The target is a type III secretion protein from Pantoea.

Target sequence: MREINQTEISAVSGAGLTEFIGNVNDALTQVSALFDNTVKSLAESTVIQDEIALSYKAFGLSVAKTLLSAFSGFLAKLAA

Starting antibody Fv, numbered sequentially along each chain: VH: EVTLKESGPALVKPTQTLTLTCTFSGFSLSDDEVFAGWIRQPPGKALEWLANISAKDEKRYNPSLKNRLTISKDTSKNQVVLTMTNMDPVDTATYYCARIGAGAIDVWGQGTMVTVSS VL: DIQMTQSPSSLSASVGDRVTITCLASEDVLFLLAWYQQKPGKAPKLLIYAIDFLESGVPSRFSGSGSGTDYTLTISSLQPEDFATYYCQQSISSPFTFGGGTKVEIK

Structure prediction before any mutation:
């Protein structure tokens, strides 16, 4: 179990900022899971029409994942 | 097969605290990066999200209820617990436990009806 | 908060009809849009996740579409077991809001 000291709590405990950072990280987790599932489906597919559709979806999800990751990193720096 | 089972009181008096427990079967809360959560539905009304808890113990609450809700999990018992304080008759609803994966609730509990009346 | 406006609130249709239900989000939901089916006295069941991915075991007559803020659930040929209430939900931003529901009734 990670021990959290009072200074760390104070540094990140702005309720609005903490909640917003949490929302971004939750979305990143879910979009990352979608991307992974889509790539797995693409690797297992044998139907060319399905492969094309899954490739477009994987690309869109990779863009969303990248933007959310960059934003999460930016927010982590602001909270420091 | 993954199943979720809600347990708790069927009848609660106004101002009392509700505690609901959800027990996971066929899936370990310690093994994956999925979220668990709670949803409620007043009779004849739409679904309302209450709270989520992530695999890393990060918690989110419906802001309209955030001062009244506490979510926690006990991975040794494979359970998720919701506590809701200061119950009122308008909180009468069916309460559902949920497993959230890939941005959607992929497993729902059967639901437990909670009636709040004097 | 992201509001999910679902329409119509109810509709009547016959077996074999094509049914279209819409969900409007107040903000972009970035692929994190799901549809659920709920029959009376039962828990909801996931139909579609990520806008248009069909959950395992869901009949192919169900499909999802949309982007940005406008989303659609379509049942291509309504069956007797499809008379239920349908909900959309966004999961991009807490609170993870549902639409008000669409009740599909037999005509």
């Amino acid at each position: 179990m990670r021990e959290i000291n009072q200074t760390e709590i104070s540094a990140v405990s702005g309720a609005g900022l903490t909640e917003f950072i949490g929302n971004v990280n939750d979305a990143l987790t879910q979009v990352s899971a979608l991307f992974d599932n889509t790539v797995k489906s693409l690797a297992e597919s044998t139907v060319i029409q399905d492969e094309i559709a899954l490739s477009y979806k994987a690309f869109g999800l990779s863009v969303a994942k990248t933007l959310l990751s960059a934003f999460s990193g930016f927010l982590a720096k602001l909270a420091a | 097969e993954v199943t979720l089972k809600e347990s708790g009181p069927a009848l609660v008096k106004p101002t009392q605290t509700l505690t609901l427990t959800c027990t996971f079967s066929g899936f370990s809360l310690s093994d994956d990066e999925v979220f668990a959560g709670w949803i409620r539905q007043p009779p004849g009304k739409a679904l309302e999200w209450l709270a989520n808890i992530s695999a890393k113990d990060e918690k989110r609450y419906n802001p309209s209820l955030k001062n009244r809700l506490t979510i926690s999990k006990d991975t040794s018992k494979n359970q998720v617990v919701l506590t809701m304080t200061n119950m009122d008759p308008v909180d009468t609803a069916t309460y559902y436990c949920a497993r959230i994966g890939a941005g959607a609730i992929d497993v729902w509990g059967q639901g437990t009806m909670v009636t709040v009346s004097s | 908060d992201i509001q999910m406006t679902q329409s119509p609130s109810s509709l009547s249709a016959s077996v074999g009809d094509r049914v279209t239900i819409t969900c409007l989000a107040s903000e972009d939901v970035l692929f994190l849009l799901a549809w659920y089916q709920q029959k009376p006295g039962k828990a909801p069941k996931l139909l579609i996740y990520a806008i248009d991915f069909l959950e395992s075991g869901v009949p192919s007559r169900f499909s999802g579409s949309g982007s940005g803020t406008d989303y659609t659930l379509t049942i291509s040929s309504l069956q007797p077991e499809d008379f239920a209430t349908y909900y959309c939900q966004q999961s991009i931003s807490s609170p993870f809001t549902f639409g008000g529901g669409t009740k599909v009734e037999i005509k």

All structures and outcomes here are computed predictions rather than experimental measurements.

The first candidate carries heavy-chain R60Q in CDR-H2, where Arg60 forms a salt bridge with target Asp26 and a hydrogen bond to the backbone of target Gly22. With R60Q, the binder ends up with weaker predicted binding. The variant cannot be placed reliably on the target, but a neutral glutamine cannot keep the salt bridge, which probably contributes.

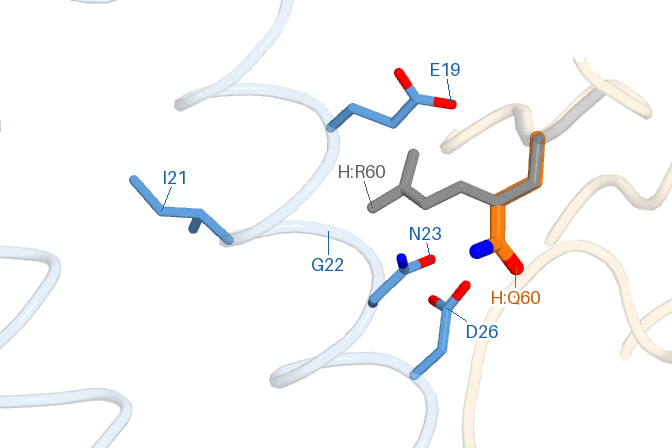
Heavy-chain R60Q, overlaid on the parent pose, with the old side chain in gray, the new one in orange and target residues, including Gly22, Asn23 and Asp26, in blue. Only one of the repeated predictions is pictured each time, with dashes for its possible hydrogen bonds; the text counts only contacts that most of the models share.

The next candidate combines heavy-chain F35Y in CDR-H1 with light-chain S93T in CDR-L3. Phe35 rests against target Asp26 and Thr29, while Ser93 grazes target Asn23. The likely effect of the pair is that binding gets neither stronger nor weaker. Tyr35 hydrogen-bonds to Asp26 but leaves Thr29, and Thr93 hydrogen-bonds to Asn23. These bonds may only repay the cost of displacing water, and neither mutation is kept.

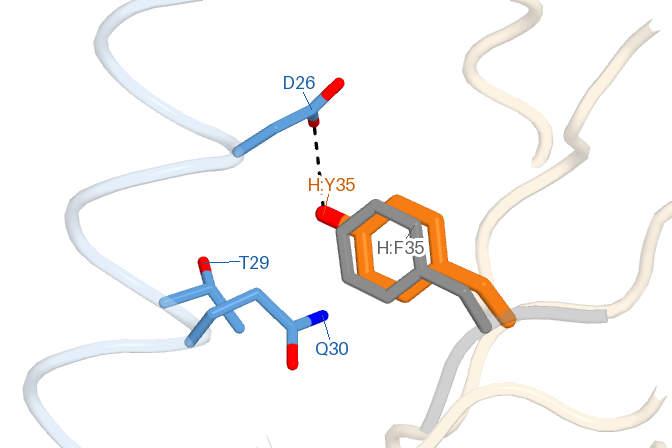
Heavy-chain F35Y beside target Asp26, Thr29 and Gln30.

Heavy-chain F35N replaces the same ring, over target Asp26 and Thr29, with a small amide. If it is introduced, binding is expected to weaken. No dependable pose emerges, although asparagine is plausibly too small and polar to cover this part of the helix.

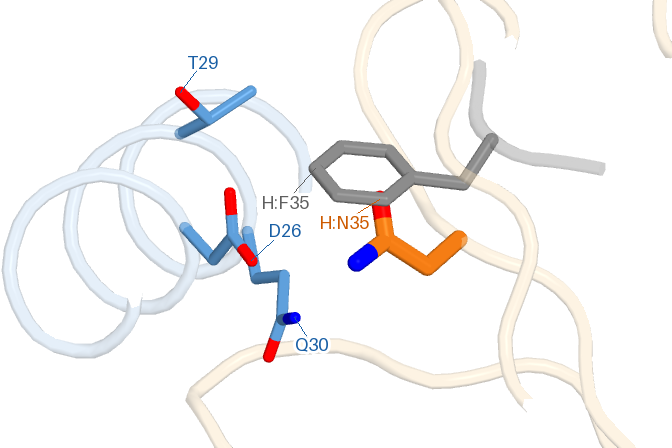
Heavy-chain F35N with target Asp26, Thr29 and Gln30.

Light-chain F31T alters a CDR-L1 phenylalanine that lies across target Lys57, Gly60 and Leu61. Applied to this binder, it is predicted to be detrimental to binding. The new contacts are uncertain. Glycine leaves a hollow on a helix surface, which a ring probably fills better than a short threonine can.

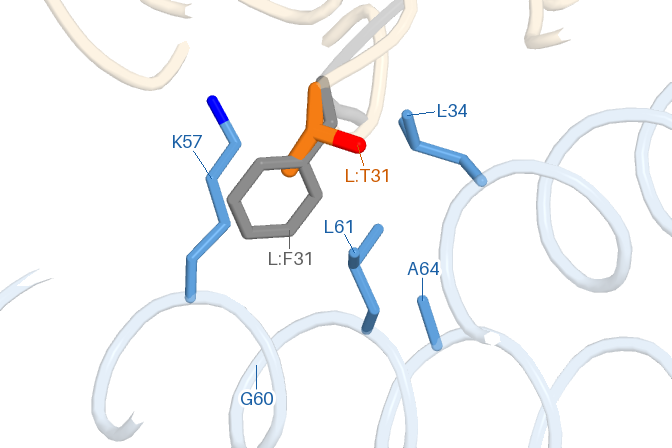
Light-chain F31T near target Lys57, Gly60, Leu61 and Ala64.

Light-chain I92L and S94A come together in CDR-L3, where Ile92 sits against target Ala27 and Ser94 brushes target Asn23. On inspection, the pair does not move predicted binding. Leu92 makes only glancing contact with Ala27, and Ala94 stays at the fringe of Asn23, suggesting that little is at stake in either exchange.

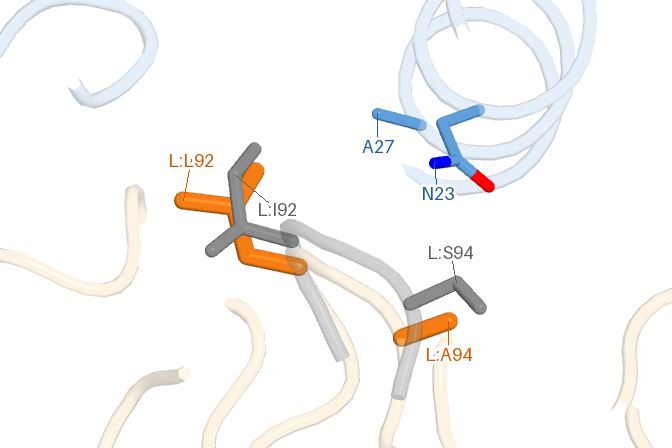
Light-chain I92L and S94A with target Asn23 and Ala27.

Heavy-chain F35W enlarges the ring that meets target Asp26 and Thr29. The F35W variant shows no gain and no loss in modelled binding. Trp35 keeps both contacts and reaches target Gln30. Elsewhere, light-chain Glu27 forms a salt bridge with target Arg2, and light-chain Leu30 meets target Leu68. A larger aromatic seems to fit, but the added contacts bring no evident benefit, and the starting design remains the parent sequence.

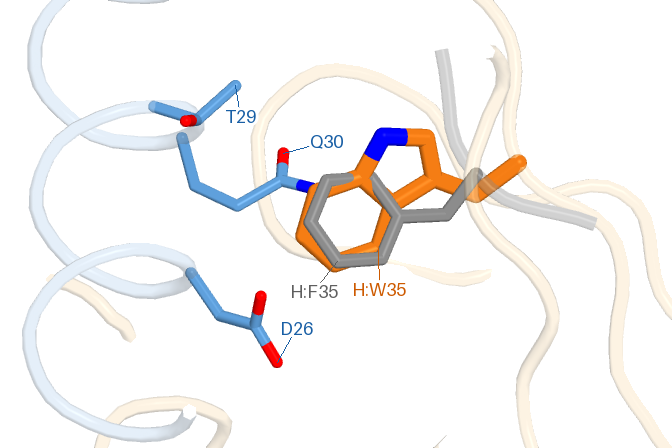
Heavy-chain F35W beside target Asp26, Thr29 and Gln30.

Heavy-chain A102Q lengthens a CDR-H3 residue that touches target Leu34 and hydrogen-bonds through its backbone to target Gln30. With this mutation, the binder ends up with far stronger predicted binding, and the candidate becomes the parent sequence. Gln102 retains those contacts, extends over target Ala33 and Asn37, and hydrogen-bonds to Asn37. Its length and amide tip probably let it use a polar partner beyond alanine's reach. Light-chain Leu30 also meets target Leu68, though that contact accompanies F35W without a gain.

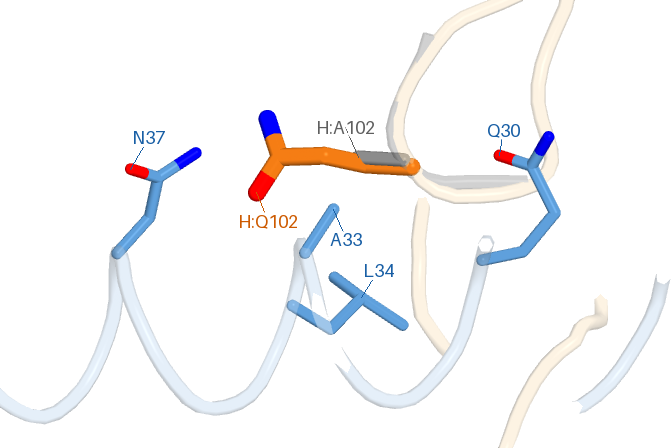
Heavy-chain A102Q, with the earlier binder overlaid on the new pose, near target Gln30, Ala33, Leu34 and Asn37.

Heavy-chain R60K preserves the charge of the arginine that engages target Gly22 and Asp26. Its likely effect is that binding gets weaker. Lys60 lies against target Gly22 and Asn23 but makes neither the hydrogen bond nor the salt bridge. Light-chain contacts also lapse, from Phe31 and Ala50 to target Lys57 and from Ile92 to target Ala27. Together with R60Q, this suggests that the site needs arginine's reach and branched head, which charge alone cannot replace.

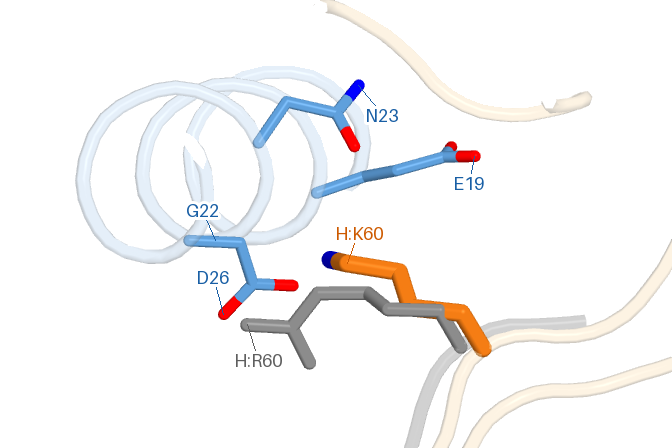
Heavy-chain R60K with target Glu19, Gly22, Asn23 and Asp26.

Heavy-chain F35N is next paired with light-chain S93Q. In the parent sequence, Phe35 rests on target Asp26 and Ser93 just reaches target Asn23. If both mutations are introduced, binding is expected to weaken. Asn35 only skims target Gln30, and Gln93 remains marginal at Asn23. Loss of the ring is the likelier cause, since F35N alone is also unfavorable in the starting design.

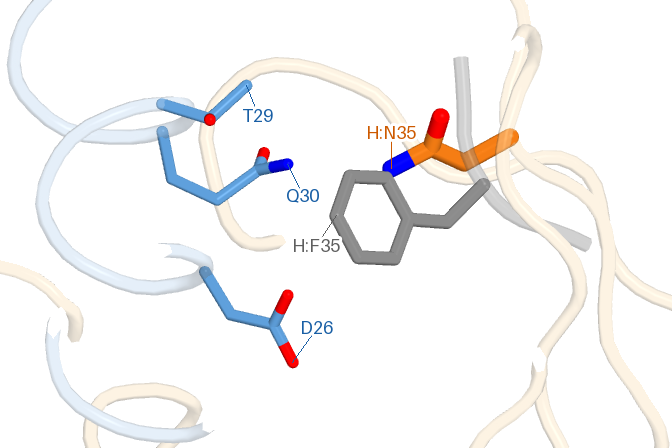
Heavy-chain F35N near target Asp26, Thr29 and Gln30.

Heavy-chain F35H substitutes a smaller, more polar ring for the one on target Asp26. Applied to the parent sequence, it is predicted to be detrimental to binding. His35 loses that contact and only grazes target Thr29 and Gln30. The position appears to need the broader nonpolar face shared by phenylalanine, tyrosine and tryptophan.

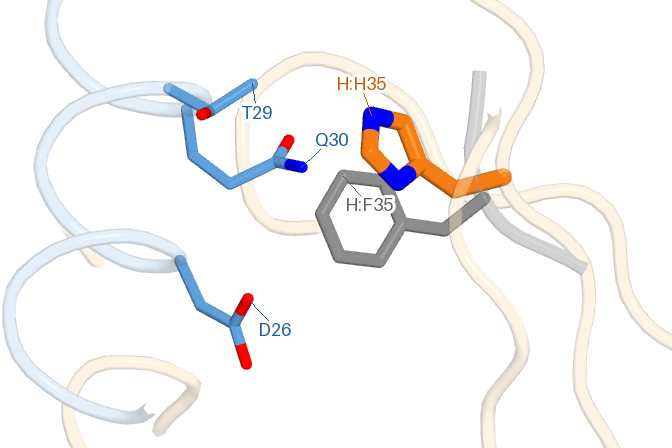
Heavy-chain F35H beside target Asp26, Thr29 and Gln30.

Light-chain A50E places a charge in CDR-L2, where Ala50 nestles against target Leu34 and its backbone hydrogen-bonds to target Lys57. The mutation is worth noting because it severely impairs predicted binding. No reliable pose is obtained. Despite the nearby lysine, glutamate probably forces too much bulk and charge against the leucine.

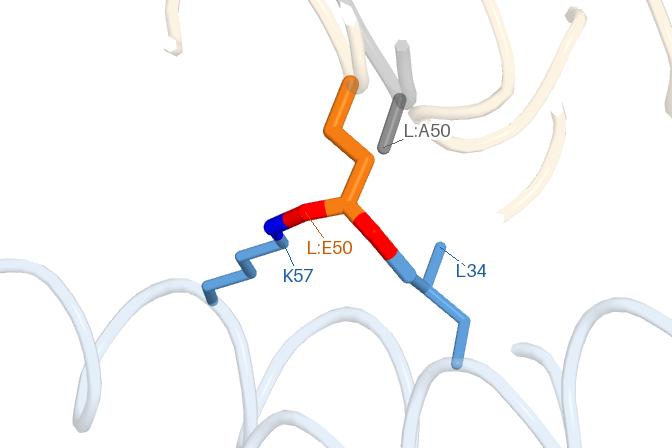
Light-chain A50E with target Leu34 and Lys57.

Heavy-chain E33Y replaces a CDR-H1 glutamate that sits near another negative charge, target Asp36. The E33Y variant is predicted to bind better and is kept as the parent sequence. Tyr33 lies along target Ser32, Ala33 and Asp36 and hydrogen-bonds to the aspartate. Relief of repulsion and the new contacts may both contribute.

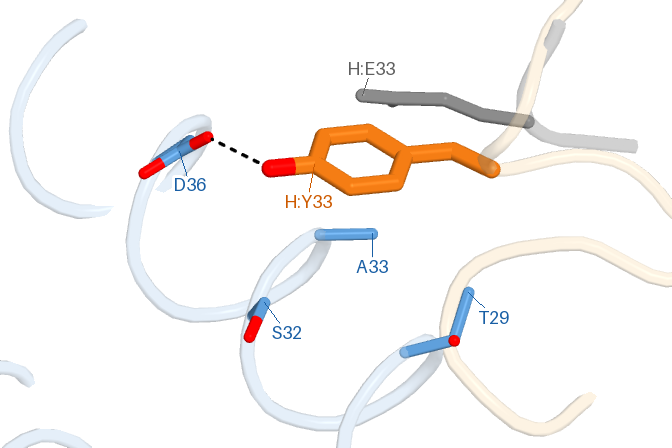
Heavy-chain E33Y near target Thr29, Ser32, Ala33 and Asp36.

Light-chain A50M puts a long, uncharged side chain in place of the alanine contacting target Leu34 and Lys57. With A50M, the binder ends up with weaker modelled binding. The pose shifts, and Met50 meets target Val31 and Leu61 instead. Light-chain Glu27 picks up target Gln6 and Thr7, and light-chain Leu30 reaches target Phe71, but heavy-chain Tyr33 loses target Ser32 and Asp36. As with glutamate, the likely explanation is a lack of room.

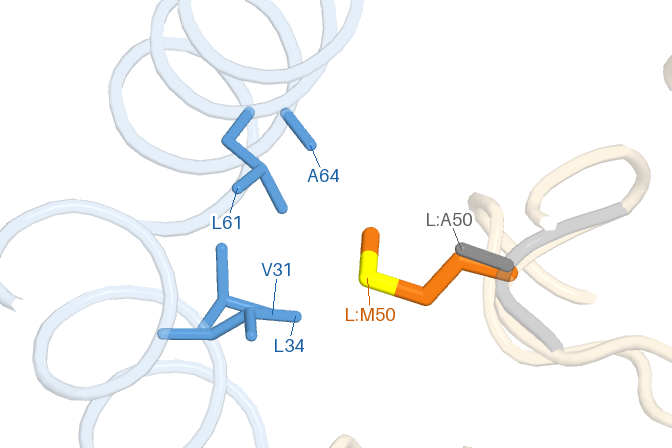
Light-chain A50M, with the earlier binder overlaid on the new pose, near target Val31, Leu34, Leu61 and Ala64.

Heavy-chain G101Y in CDR-H3 is combined with light-chain F53Y in CDR-L2. Gly101 scarcely reaches target Gln30, while Phe53 leans on target Leu54 and Lys57. The likely effect is that binding gets stronger, and both mutations enter the parent sequence. Tyr101 hydrogen-bonds to target Asn37. Tyr53 keeps the ring's contacts, adds target Leu34 and hydrogen-bonds to target Thr38, while heavy-chain Phe35 gains contact with target Gln30. Both tyrosines plausibly suit this polar stretch of helix, but their contributions cannot be separated.

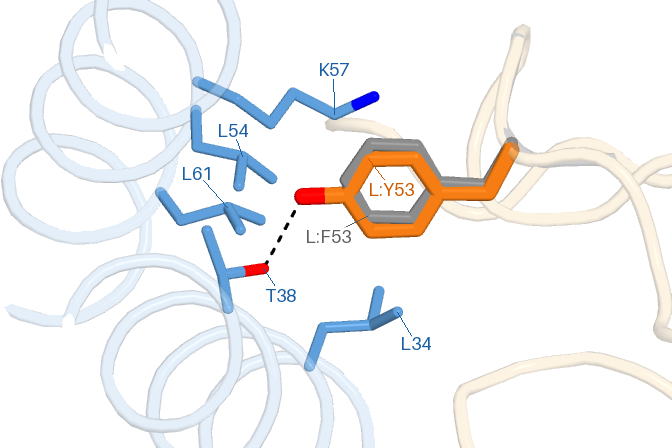
Light-chain F53Y with target Leu34, Thr38, Leu54, Lys57 and Leu61.

Light-chain I92L, now on its own, alters the residue resting on target Ala27. On inspection, it leaves predicted binding about the same, and it is not kept. Leu92 only brushes target Asn23 and Ala27, again suggesting that either isomer serves here.

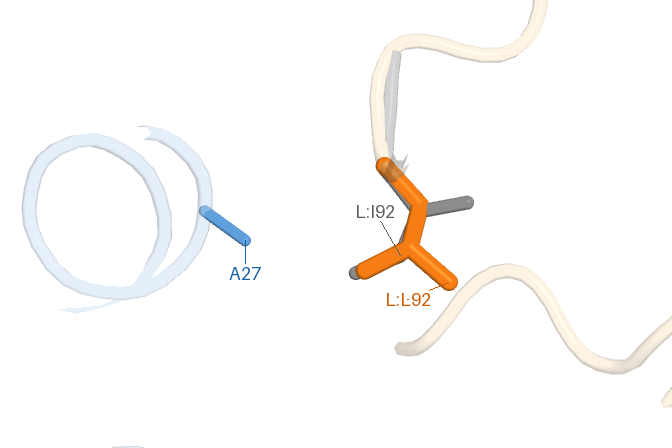
Light-chain I92L beside target Ala27.

The best design carries heavy-chain E33Y, G101Y and A102Q with light-chain F53Y. It is predicted to bind far better than the starting design, and its interface is modelled with confidence.

Final sequence: VH: EVTLKESGPALVKPTQTLTLTCTFSGFSLSDDYVFAGWIRQPPGKALEWLANISAKDEKRYNPSLKNRLTISKDTSKNQVVLTMTNMDPVDTATYYCARIYQGAIDVWGQGTMVTVSS VL: DIQMTQSPSSLSASVGDRVTITCLASEDVLFLLAWYQQKPGKAPKLLIYAIDYLESGVPSRFSGSGSGTDYTLTISSLQPEDFATYYCQQSISSPFTFGGGTKVEIK

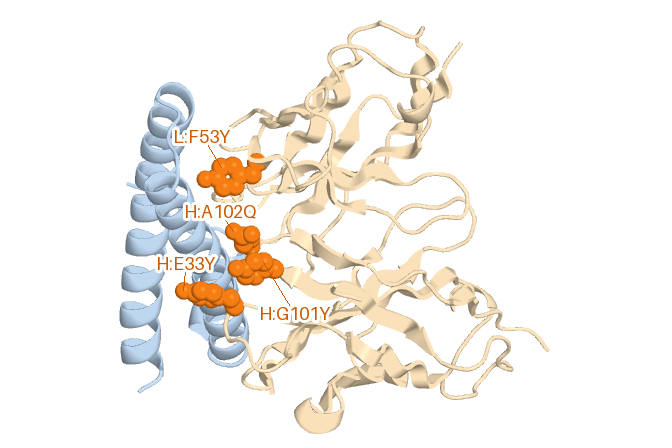
The final complex, with the target in pale blue, the binder in pale orange and the side chains that differ from the start as orange spheres.

The predictions favor long, neutral side chains that can both lie along the target helix and hydrogen-bond to its Asp36, Asn37 and Thr38. Heavy-chain Gln102 gives the largest gain, with further gains from heavy-chain Tyr33 and from heavy-chain Tyr101 and light-chain Tyr53 as a pair. Around target Asp26, they favor arginine at heavy-chain 60 and a large aromatic at heavy-chain 35. Around target Lys57, they favor phenylalanine at light-chain 31 and a small alanine at light-chain 50. The salt bridge from light-chain Asp52 to that lysine and the packing of light-chain Leu32 and Tyr49 appear in both the starting and final designs, but are untested.

The changes to avoid, on these predictions, are bulk at light-chain 50, smaller polar replacements for heavy-chain Phe35 or light-chain Phe31, and lysine or glutamine in place of heavy-chain Arg60. An acidic side chain facing target Asp36 also appears less suitable than tyrosine. Conservative mutations at light-chain 92 to 94 seem tolerated but offer no predicted gain.